# Fitting a nanobody to a polymer-forming cytoskeletal protein

How can a binder cover exposed hydrophobic side chains without stranding the charges beside them? That is the problem posed by this site on a polymer-forming cytoskeletal protein from a Deltaproteobacteria bacterium, whose strands and loops mix phenylalanine and valine with acidic and basic residues.

Target sequence: MRFWKKNSHSNHGATSVIDHGCDAQGRLSFVGTVAMNGKFQGEVFSADTLYLGAHGEIEAEVRVTVGIISGEVKGNITGGERIELSRTARIFGNIVTPVLVLEEGAVFDGQCKTSRQNGGESE

Starting nanobody: QVQLQESGGGLVQAGGSLRLSCAASAANFSDYAMGWYRQAPGKERAAAAAAESEDRTVAADSVKGRFTISRDNAKNTVYLQMNSLKPEDTAVYYCAAFDFGDHPGSYWGQGTQVTVSS

Predicted structure:
């Protein structure tokens, strides 16, 4: 972990980490719900939720539990539980996730593998 | 394929400390990211801390500086050291393991109760 969060902004309960106009690279790790709206290169890890806004651009290996993607990703995405591609999403790379939600209008150029885990909790 | 067992919960007075442990039955424990989550009555379960490796950890803002996650890959164990406890830390604490490989998924323990009295 490099520095403590740069700036925190409430955005539907999300903390904004890399905002519009920022261009960063490295390894980003977080818990909780985080919104990214700028440019990032490298690796992204979260045990929780990544929100990538419509103007966000990630060139990275992305490993998150839940990904809600409205922007552009160049790289592979592994979703621990679910990846959702909004109508403005543009994905260039592969997605591996138990659940993929794809809205009409999203661009997905790659392969998708959906694998169900036999480890979910019953009631 | 991964079973998790939490221990170390209990009743503690405000300002006190508690250390939670989570033993994992996994062949390749070091390949899993580990986390501690908590759920207070009537609230959604929320992350307290996560450890991608022994050296790469992150904690939620609400517990930063008070809670420290650590893991010992040789013992297949993850810990949560909780200091300066407050009544609002009262919750069931869950250990979780996250597989981001070819068959992604998460595994959860049954939870351990932590109660912080004023």
């Amino acid at each position: 972990m490099r520095f403590w969060k740069k700036n925190s902004h409430s955005n539907h309960g999300a903390t904004s980490v890399i905002d519009h106009g920022c261009d960063a690279q490295g390894r980003l790790s977080f818990v909780g719900t985080v919104a990214m709206n700028g440019k990032f290169q490298g690796e992204v890890f979260s045990a929780d939720t990544l929100y990538l806004g419509a103007h966000g651009e990630i060139e990275a290996e992305v490993r998150v539990t839940v990904g809600i993607i409205s922007g552009e990703v160049k790289g592979n995405i592994t979703g621990g539980e679910r990846i959702e591609l909004s109508r403005t999403a543009r994905i260039f790379g592969n997605i591996v996730t138990p659940v993929l939600v794809l809205e009409e209008g999203a661009v997905f150029d790659g392969q998708c593998k959906t694998s169900r885990q036999n480890g979910g909790e019953s009631e | 394929q991964v079973q998790l067992q939490e221990s170390g919960g209990g009743l503690v007075q405000a300002g006190g400390s508690l250390r939670l442990s989570c033993a994992a039955s996994a062949a390749n424990f070091s390949d899993y990211a580990m986390g501690w989550y908590r759920q207070a009555p009537g609230k959604e379960r929320a992350a307290a801390a996560a450890a991608e490796s022994e050296d790469r950890t992150v904690a939620a803002d609400s517990v930063k500086g008070r809670f420290t996650i650590s893991r010992d890959n040789a013992k297949n164990t993850v810990y949560l050291q909780m200091n300066s406890l407050k009544p609002e830390d009262t919750a069931v604490y869950y250990c979780a393991a996250f597989d981001f490989g070819d068959h992604p998924g998460s595994y959860w323990g049954q939870g351990t109760q932590v109660t912080v009295s004023s």

The structures here are computed, and every binding outcome is a prediction rather than a measurement. Numbering is sequential along each chain and follows no antibody scheme.

Initially, the binder's Ala33, Glu52 and Phe100 gather around target Phe45, while its framework Tyr37 hydrogen-bonds to the target loop at Ala47 and Asp48. All mutations are in the binder.

## Step 1: Arg56→Glu, Val58→Tyr

With Arg56→Glu and Val58→Tyr, affinity is estimated to be far below the starting design's. In CDR2, Arg56 lies against target Arg27 despite their like charges, and Val58 meets target Phe30. Reversing the charge looks attractive, but the variant has no reliable modeled position to explain the loss.

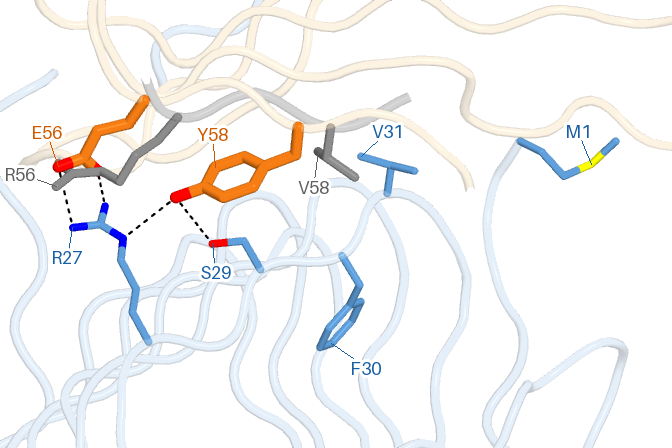
Arg56→Glu and Val58→Tyr near target Arg27 and Phe30, with old side chains gray, new ones orange and target residues blue. Here and below, any dashes link polar atoms that lie close in one sampled model; only those that persist from model to model count as bonds in the text.

## Step 2: Thr57→Ser, Val58→Arg, Pro104→Thr, Gly105→Asp

For these four mutations, predicted binding is much weaker. Pro104 in CDR3 originally rests on target Thr78, Val96 and Pro98. Making both it and Val58 more polar may spoil nonpolar contacts, though the new arrangement is uncertain.

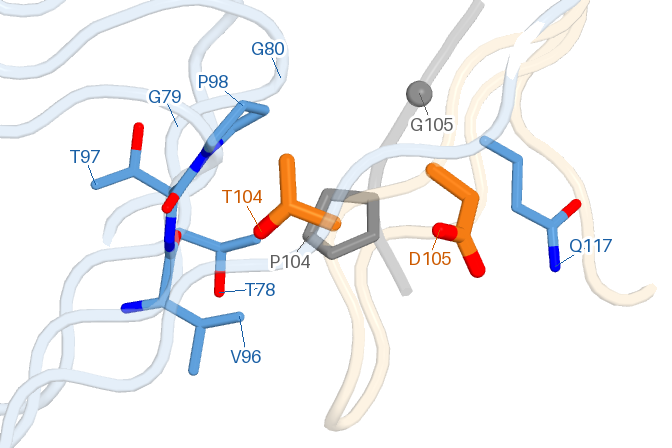
Pro104→Thr and Gly105→Asp near target Thr78, Gly80, Val96 and Pro98.

## Step 3: Ala50→Ile, Arg56→Pro, Asp102→Asn, His103→Trp

The prediction for this set is a large setback, so the starting design stays. Ala50 and His103 only graze the target, whereas Arg56 contacts target Arg27 and the Asp102 backbone hydrogen-bonds to target Lys113. Proline could distort CDR2, but no dependable complex emerges to show it.

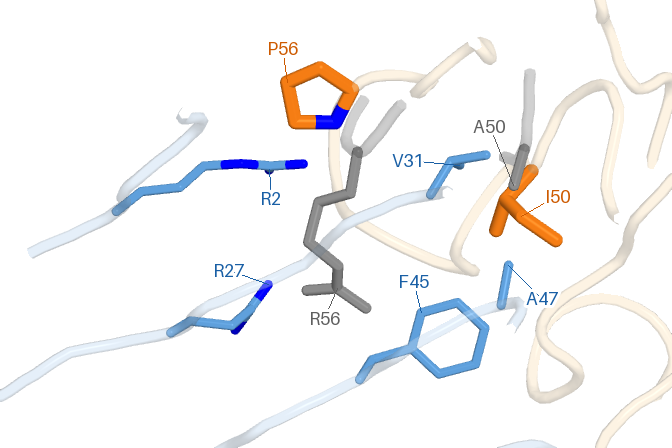
Ala50→Ile and Arg56→Pro near target Arg27, Val31 and Phe45.

## Step 4: Phe98→His, Asp102→Glu

With Phe98→His and Asp102→Glu, estimated affinity rises above the starting design's, and both CDR3 mutations are carried forward. Phe98 sits against target Ala47, which His98 only brushes. Glu102 lies loosely by target Val96 and Lys113 without the earlier backbone hydrogen bond, while binder Ser106 settles against target Glu81. These mostly lighter contacts do not readily explain the gain.

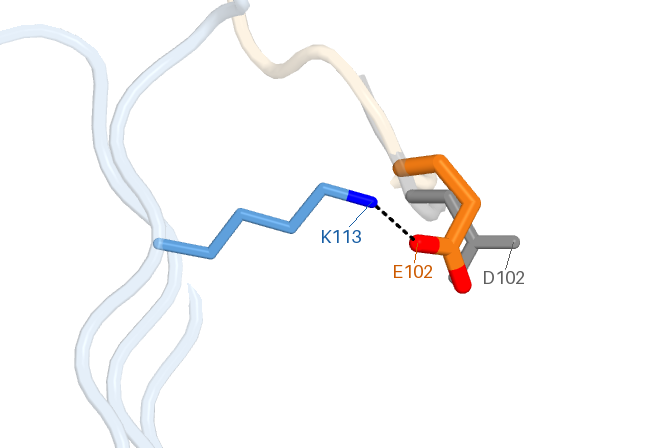
Asp102→Glu beside target Lys113.

## Step 5: Ala59→Leu, His103→Phe, Gly105→Gln, Ser106→Ile

For this combination, predicted binding is stronger again, making it the best design so far. His103 hardly reaches the target, but Phe103 lies against target Lys113 and Gln117. Ile106 trades serine's hydrogen bond to target Glu81 for packing across Thr65, Gly80 and Glu81. Polar residues have carbon surfaces too, and covering them may help, though no single mutation can be credited.

Gln105 loses glycine's backbone hydrogen bond to target Gly80, and position 59 remains peripheral. Elsewhere, binder Ala50 gains contact with target Phe45, and binder Ala47 forms a backbone hydrogen bond to target Asp48. Losses include a salt bridge from binder Arg56 to target Glu43.

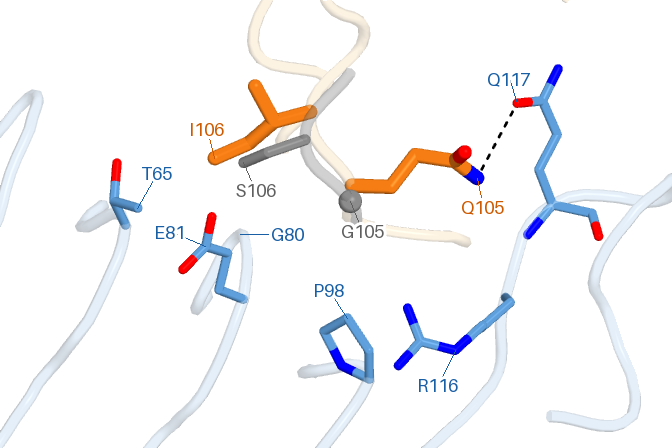
Ser106→Ile and Gly105→Gln near target Thr65, Gly80, Glu81 and Gln117.

## Step 6: Ala33→Thr, Leu59→Lys, Phe100→Trp, Pro104→Val

Together, these mutations are a large predicted setback from the step 5 design. Thr33 in CDR1 still meets target Phe45, Trp100 keeps phenylalanine's partners, and Val104 adds target Gly80. The backbone hydrogen bond that binder Glu102 makes to target Lys113 in the step 5 design disappears, but the contacts otherwise explain little.

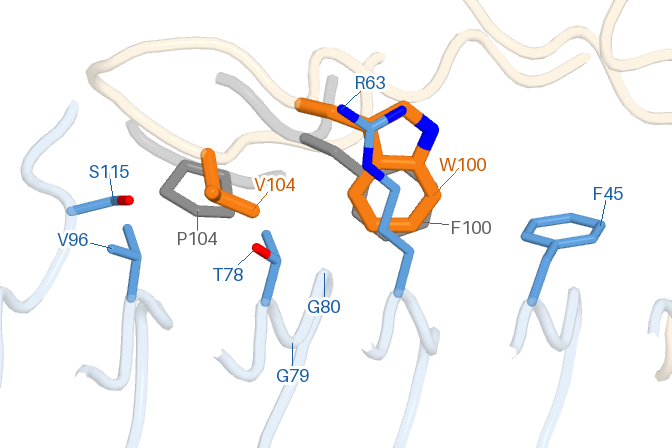
Pro104→Val and Phe100→Trp near target Phe45, Arg63, Thr78 and Val96.

## Step 7: Arg56→Gln, Val58→Gly, Leu59→Ile, Phe103→Ile

This variant's affinity is estimated to be far below that of the best design so far. Gln56 replaces a like-charge pairing with a hydrogen bond to target Arg27. However, Gly58 gives up target Ser29 and Phe30, Ile103 gives up target Lys113 and Gln117, and binder Glu102 loses its salt bridge and hydrogen bond to Lys113. These losses plausibly outweigh the new bond.

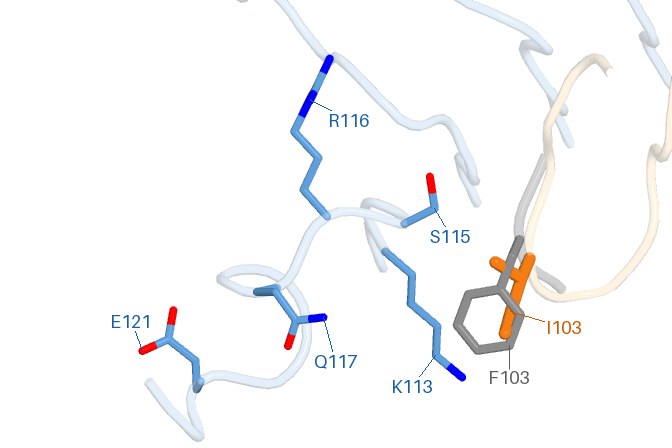
Phe103→Ile near target Lys113, Ser115 and Gln117.

## Step 8: Glu52→Ser, Pro104→Phe, Gln105→Asp, Ile106→Leu

With these changes, computed binding falls sharply. Glu52 had hydrogen-bonded to target Ser29 and leaned on Phe45. Serine may be too short for that role, and phenylalanine may fit poorly where Pro104 meets target Thr78 and Val96. The variant cannot be placed confidently enough to tell.

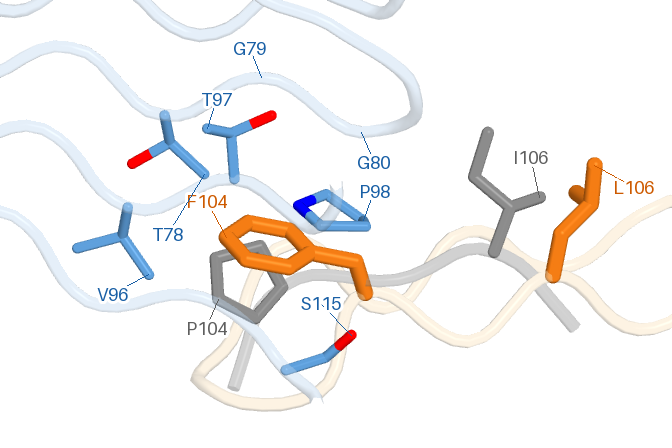
Pro104→Phe and Ile106→Leu near target Thr78, Gly80 and Val96.

## Step 9: Glu52→Leu, Arg56→Phe, Phe100→Tyr, Tyr107→Asn

The modeled result for this group is a major setback, with no trustworthy binding geometry. Leu52 cannot reproduce glutamate's side-chain hydrogen bonding. Tyr100 adds a hydroxyl to a ring nestled among target Phe45, Arg63, Val64 and Thr78, which could be costly if it finds no partner.

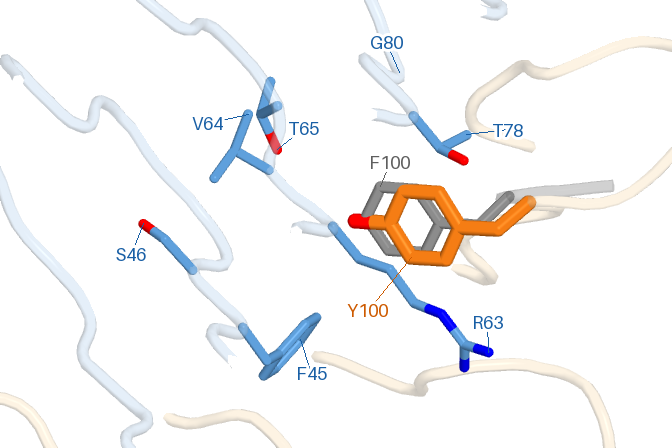
Phe100→Tyr among target Phe45, Arg63, Val64 and Thr78.

## Step 10: Ala50→Pro, Tyr107→Trp

With Ala50→Pro and Tyr107→Trp, expected affinity is far below that of the best design so far. Ala50 touches target Phe45, while Tyr107 has no lasting target contact. Proline removes a backbone hydrogen-bond donor and may disturb the base of CDR2, although the resulting complex is unresolved.

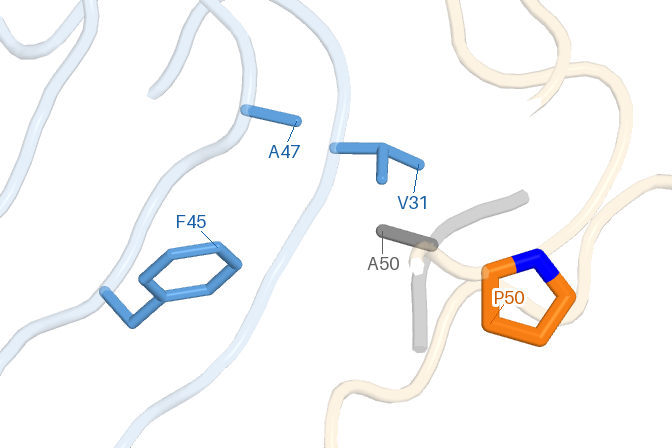
Ala50→Pro near target Val31, Phe45 and Ala47.

## Step 11: Arg56→Gln, Phe100→Val, Phe103→Tyr, Ile106→Leu

For these mutations, predicted binding is much lower. Three packing residues of CDR3 change at once, and the new contacts are uncertain. Valine probably cannot span target Phe45 and Thr78 as Phe100 does.

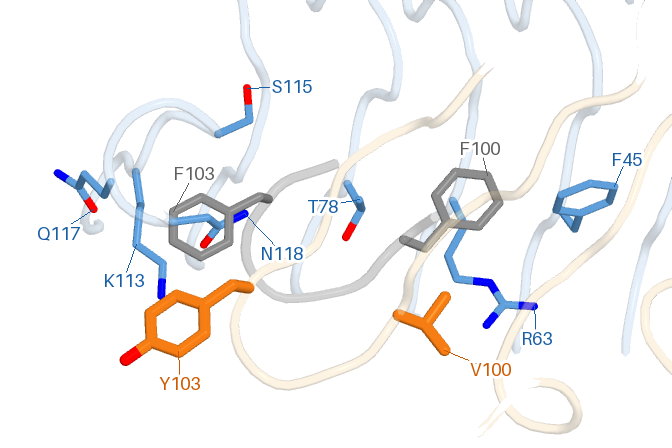
Phe100→Val and Phe103→Tyr near target Phe45, Arg63, Lys113 and Gln117.

## Step 12: Ala33→Tyr, Phe100→Met, Glu102→Asn, Pro104→Thr

This set amounts to a severe predicted loss and yields no credible placement. Tyr33 may crowd target Phe45 where alanine had fitted, and neutral Asn102 cannot retain the salt bridge to target Lys113.

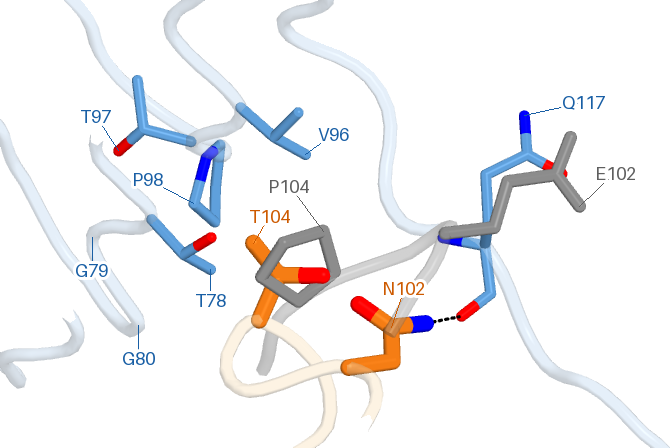
Pro104→Thr and Glu102→Asn near target Thr78, Val96 and Pro98.

## Step 13: Arg56→Glu, Leu59→Trp, Phe100→Met, Glu102→Ile

Estimated affinity for this variant falls far short of the best design so far. Ile102 removes the charge that pairs with target Lys113, and Met100 removes the ring beside target Phe45. Either could matter, but the bound arrangement is in doubt.

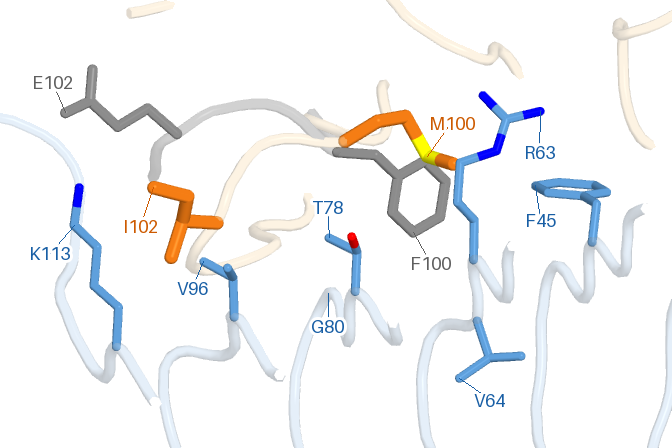
Phe100→Met and Glu102→Ile, laid onto the earlier design's pose, near target Phe45, Val96 and Lys113.

## Step 14: Ala50→Trp, Glu102→Asp, Gln105→Tyr, Tyr107→His

With these four changes, modeled binding is far weaker. Trp50 reaches target Val31 and Ala47 as well as Phe45. Yet the binder framework loses Tyr37's packing against target Ala47 and the backbone hydrogen bond to target Asp48, perhaps displaced by the bulky ring. The shorter Asp102 keeps its backbone bond to target Lys113 but lacks the salt bridge.

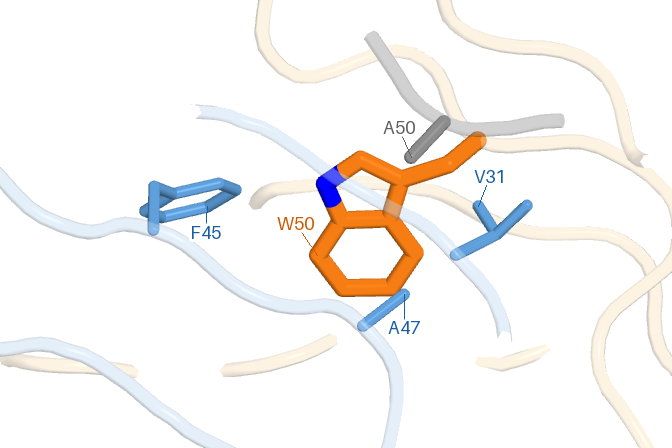
Ala50→Trp beside target Val31, Phe45 and Ala47.

## Step 15: Arg56→Thr, Val58→Ile, Gln105→Pro, Ile106→His

The forecast for this combination is a large setback, with no well-defined complex. Positions 56 and 58 had covered target Arg27, Ser29 and Phe30. Altering them may disrupt that fit, while Pro105 and His106 could unsettle CDR3 near target Gly80.

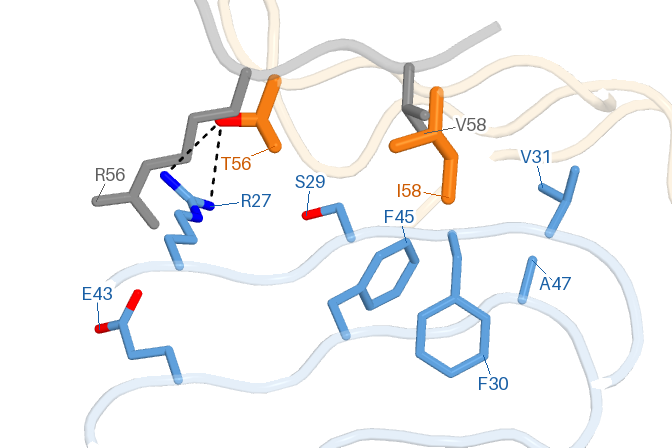
Val58→Ile and Arg56→Thr near target Arg27, Ser29 and Phe30.

## Step 16: Leu59→Ile, Phe100→Met

With Leu59→Ile and Phe100→Met, affinity is estimated to be far below that of the best design so far. Either residue at 59 merely skims target Val31. Met100 retains target Arg63, Val64 and Thr78 but loses Phe45, and binder Glu102 loses its salt bridge. The missing aromatic contact is a likely cause, though it is not tested alone.

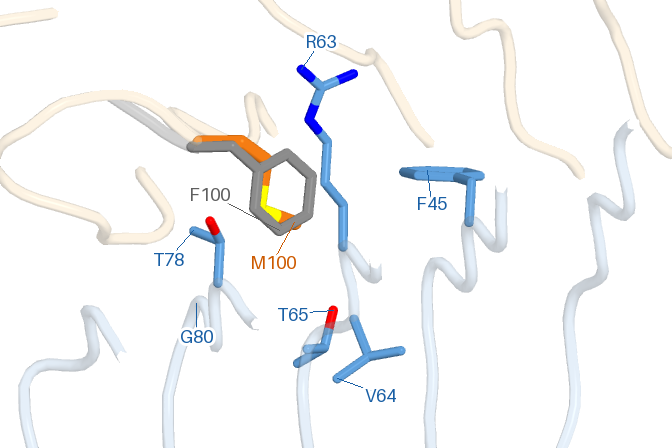
Phe100→Met among target Phe45, Arg63, Val64 and Thr78.

## What the predictions favor

The best design overall comes from step 5 and carries Ala59→Leu, Phe98→His, Asp102→Glu, His103→Phe, Gly105→Gln and Ser106→Ile. Its predicted binding is far better than the start's, with moderate confidence in the interface.

Final nanobody: QVQLQESGGGLVQAGGSLRLSCAASAANFSDYAMGWYRQAPGKERAAAAAAESEDRTVLADSVKGRFTISRDNAKNTVYLQMNSLKPEDTAVYYCAAHDFGEFPQIYWGQGTQVTVSS

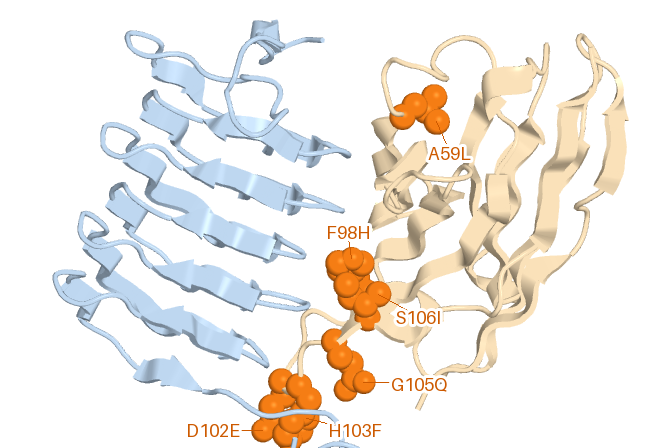
The final complex, with the target pale blue, the binder pale orange and side chains that differ from the start as orange spheres.

Because the mutations come in groups, individual preferences are inferences. In CDR3, the predictions favor Phe100 against target Phe45 and its neighbors, compact Pro104 over target Thr78 and Val96, and branched, nonpolar Ile106 by target Thr65 and Glu81. Target Lys113 appears best served by the binder's long acidic Glu102 together with aromatic Phe103.

Elsewhere, they favor small alanines at binder positions 33 and 50 beside target Phe45, Glu52 and Val58 near target Ser29, and undisturbed framework contacts with target Ala47 and Asp48. Every variant replacing binder Arg56 fares worse, despite its like-charged neighbor. The predictions argue against proline in CDR2, extra bulk around target Phe45, and exchanging binder Phe100 even for another hydrophobic residue.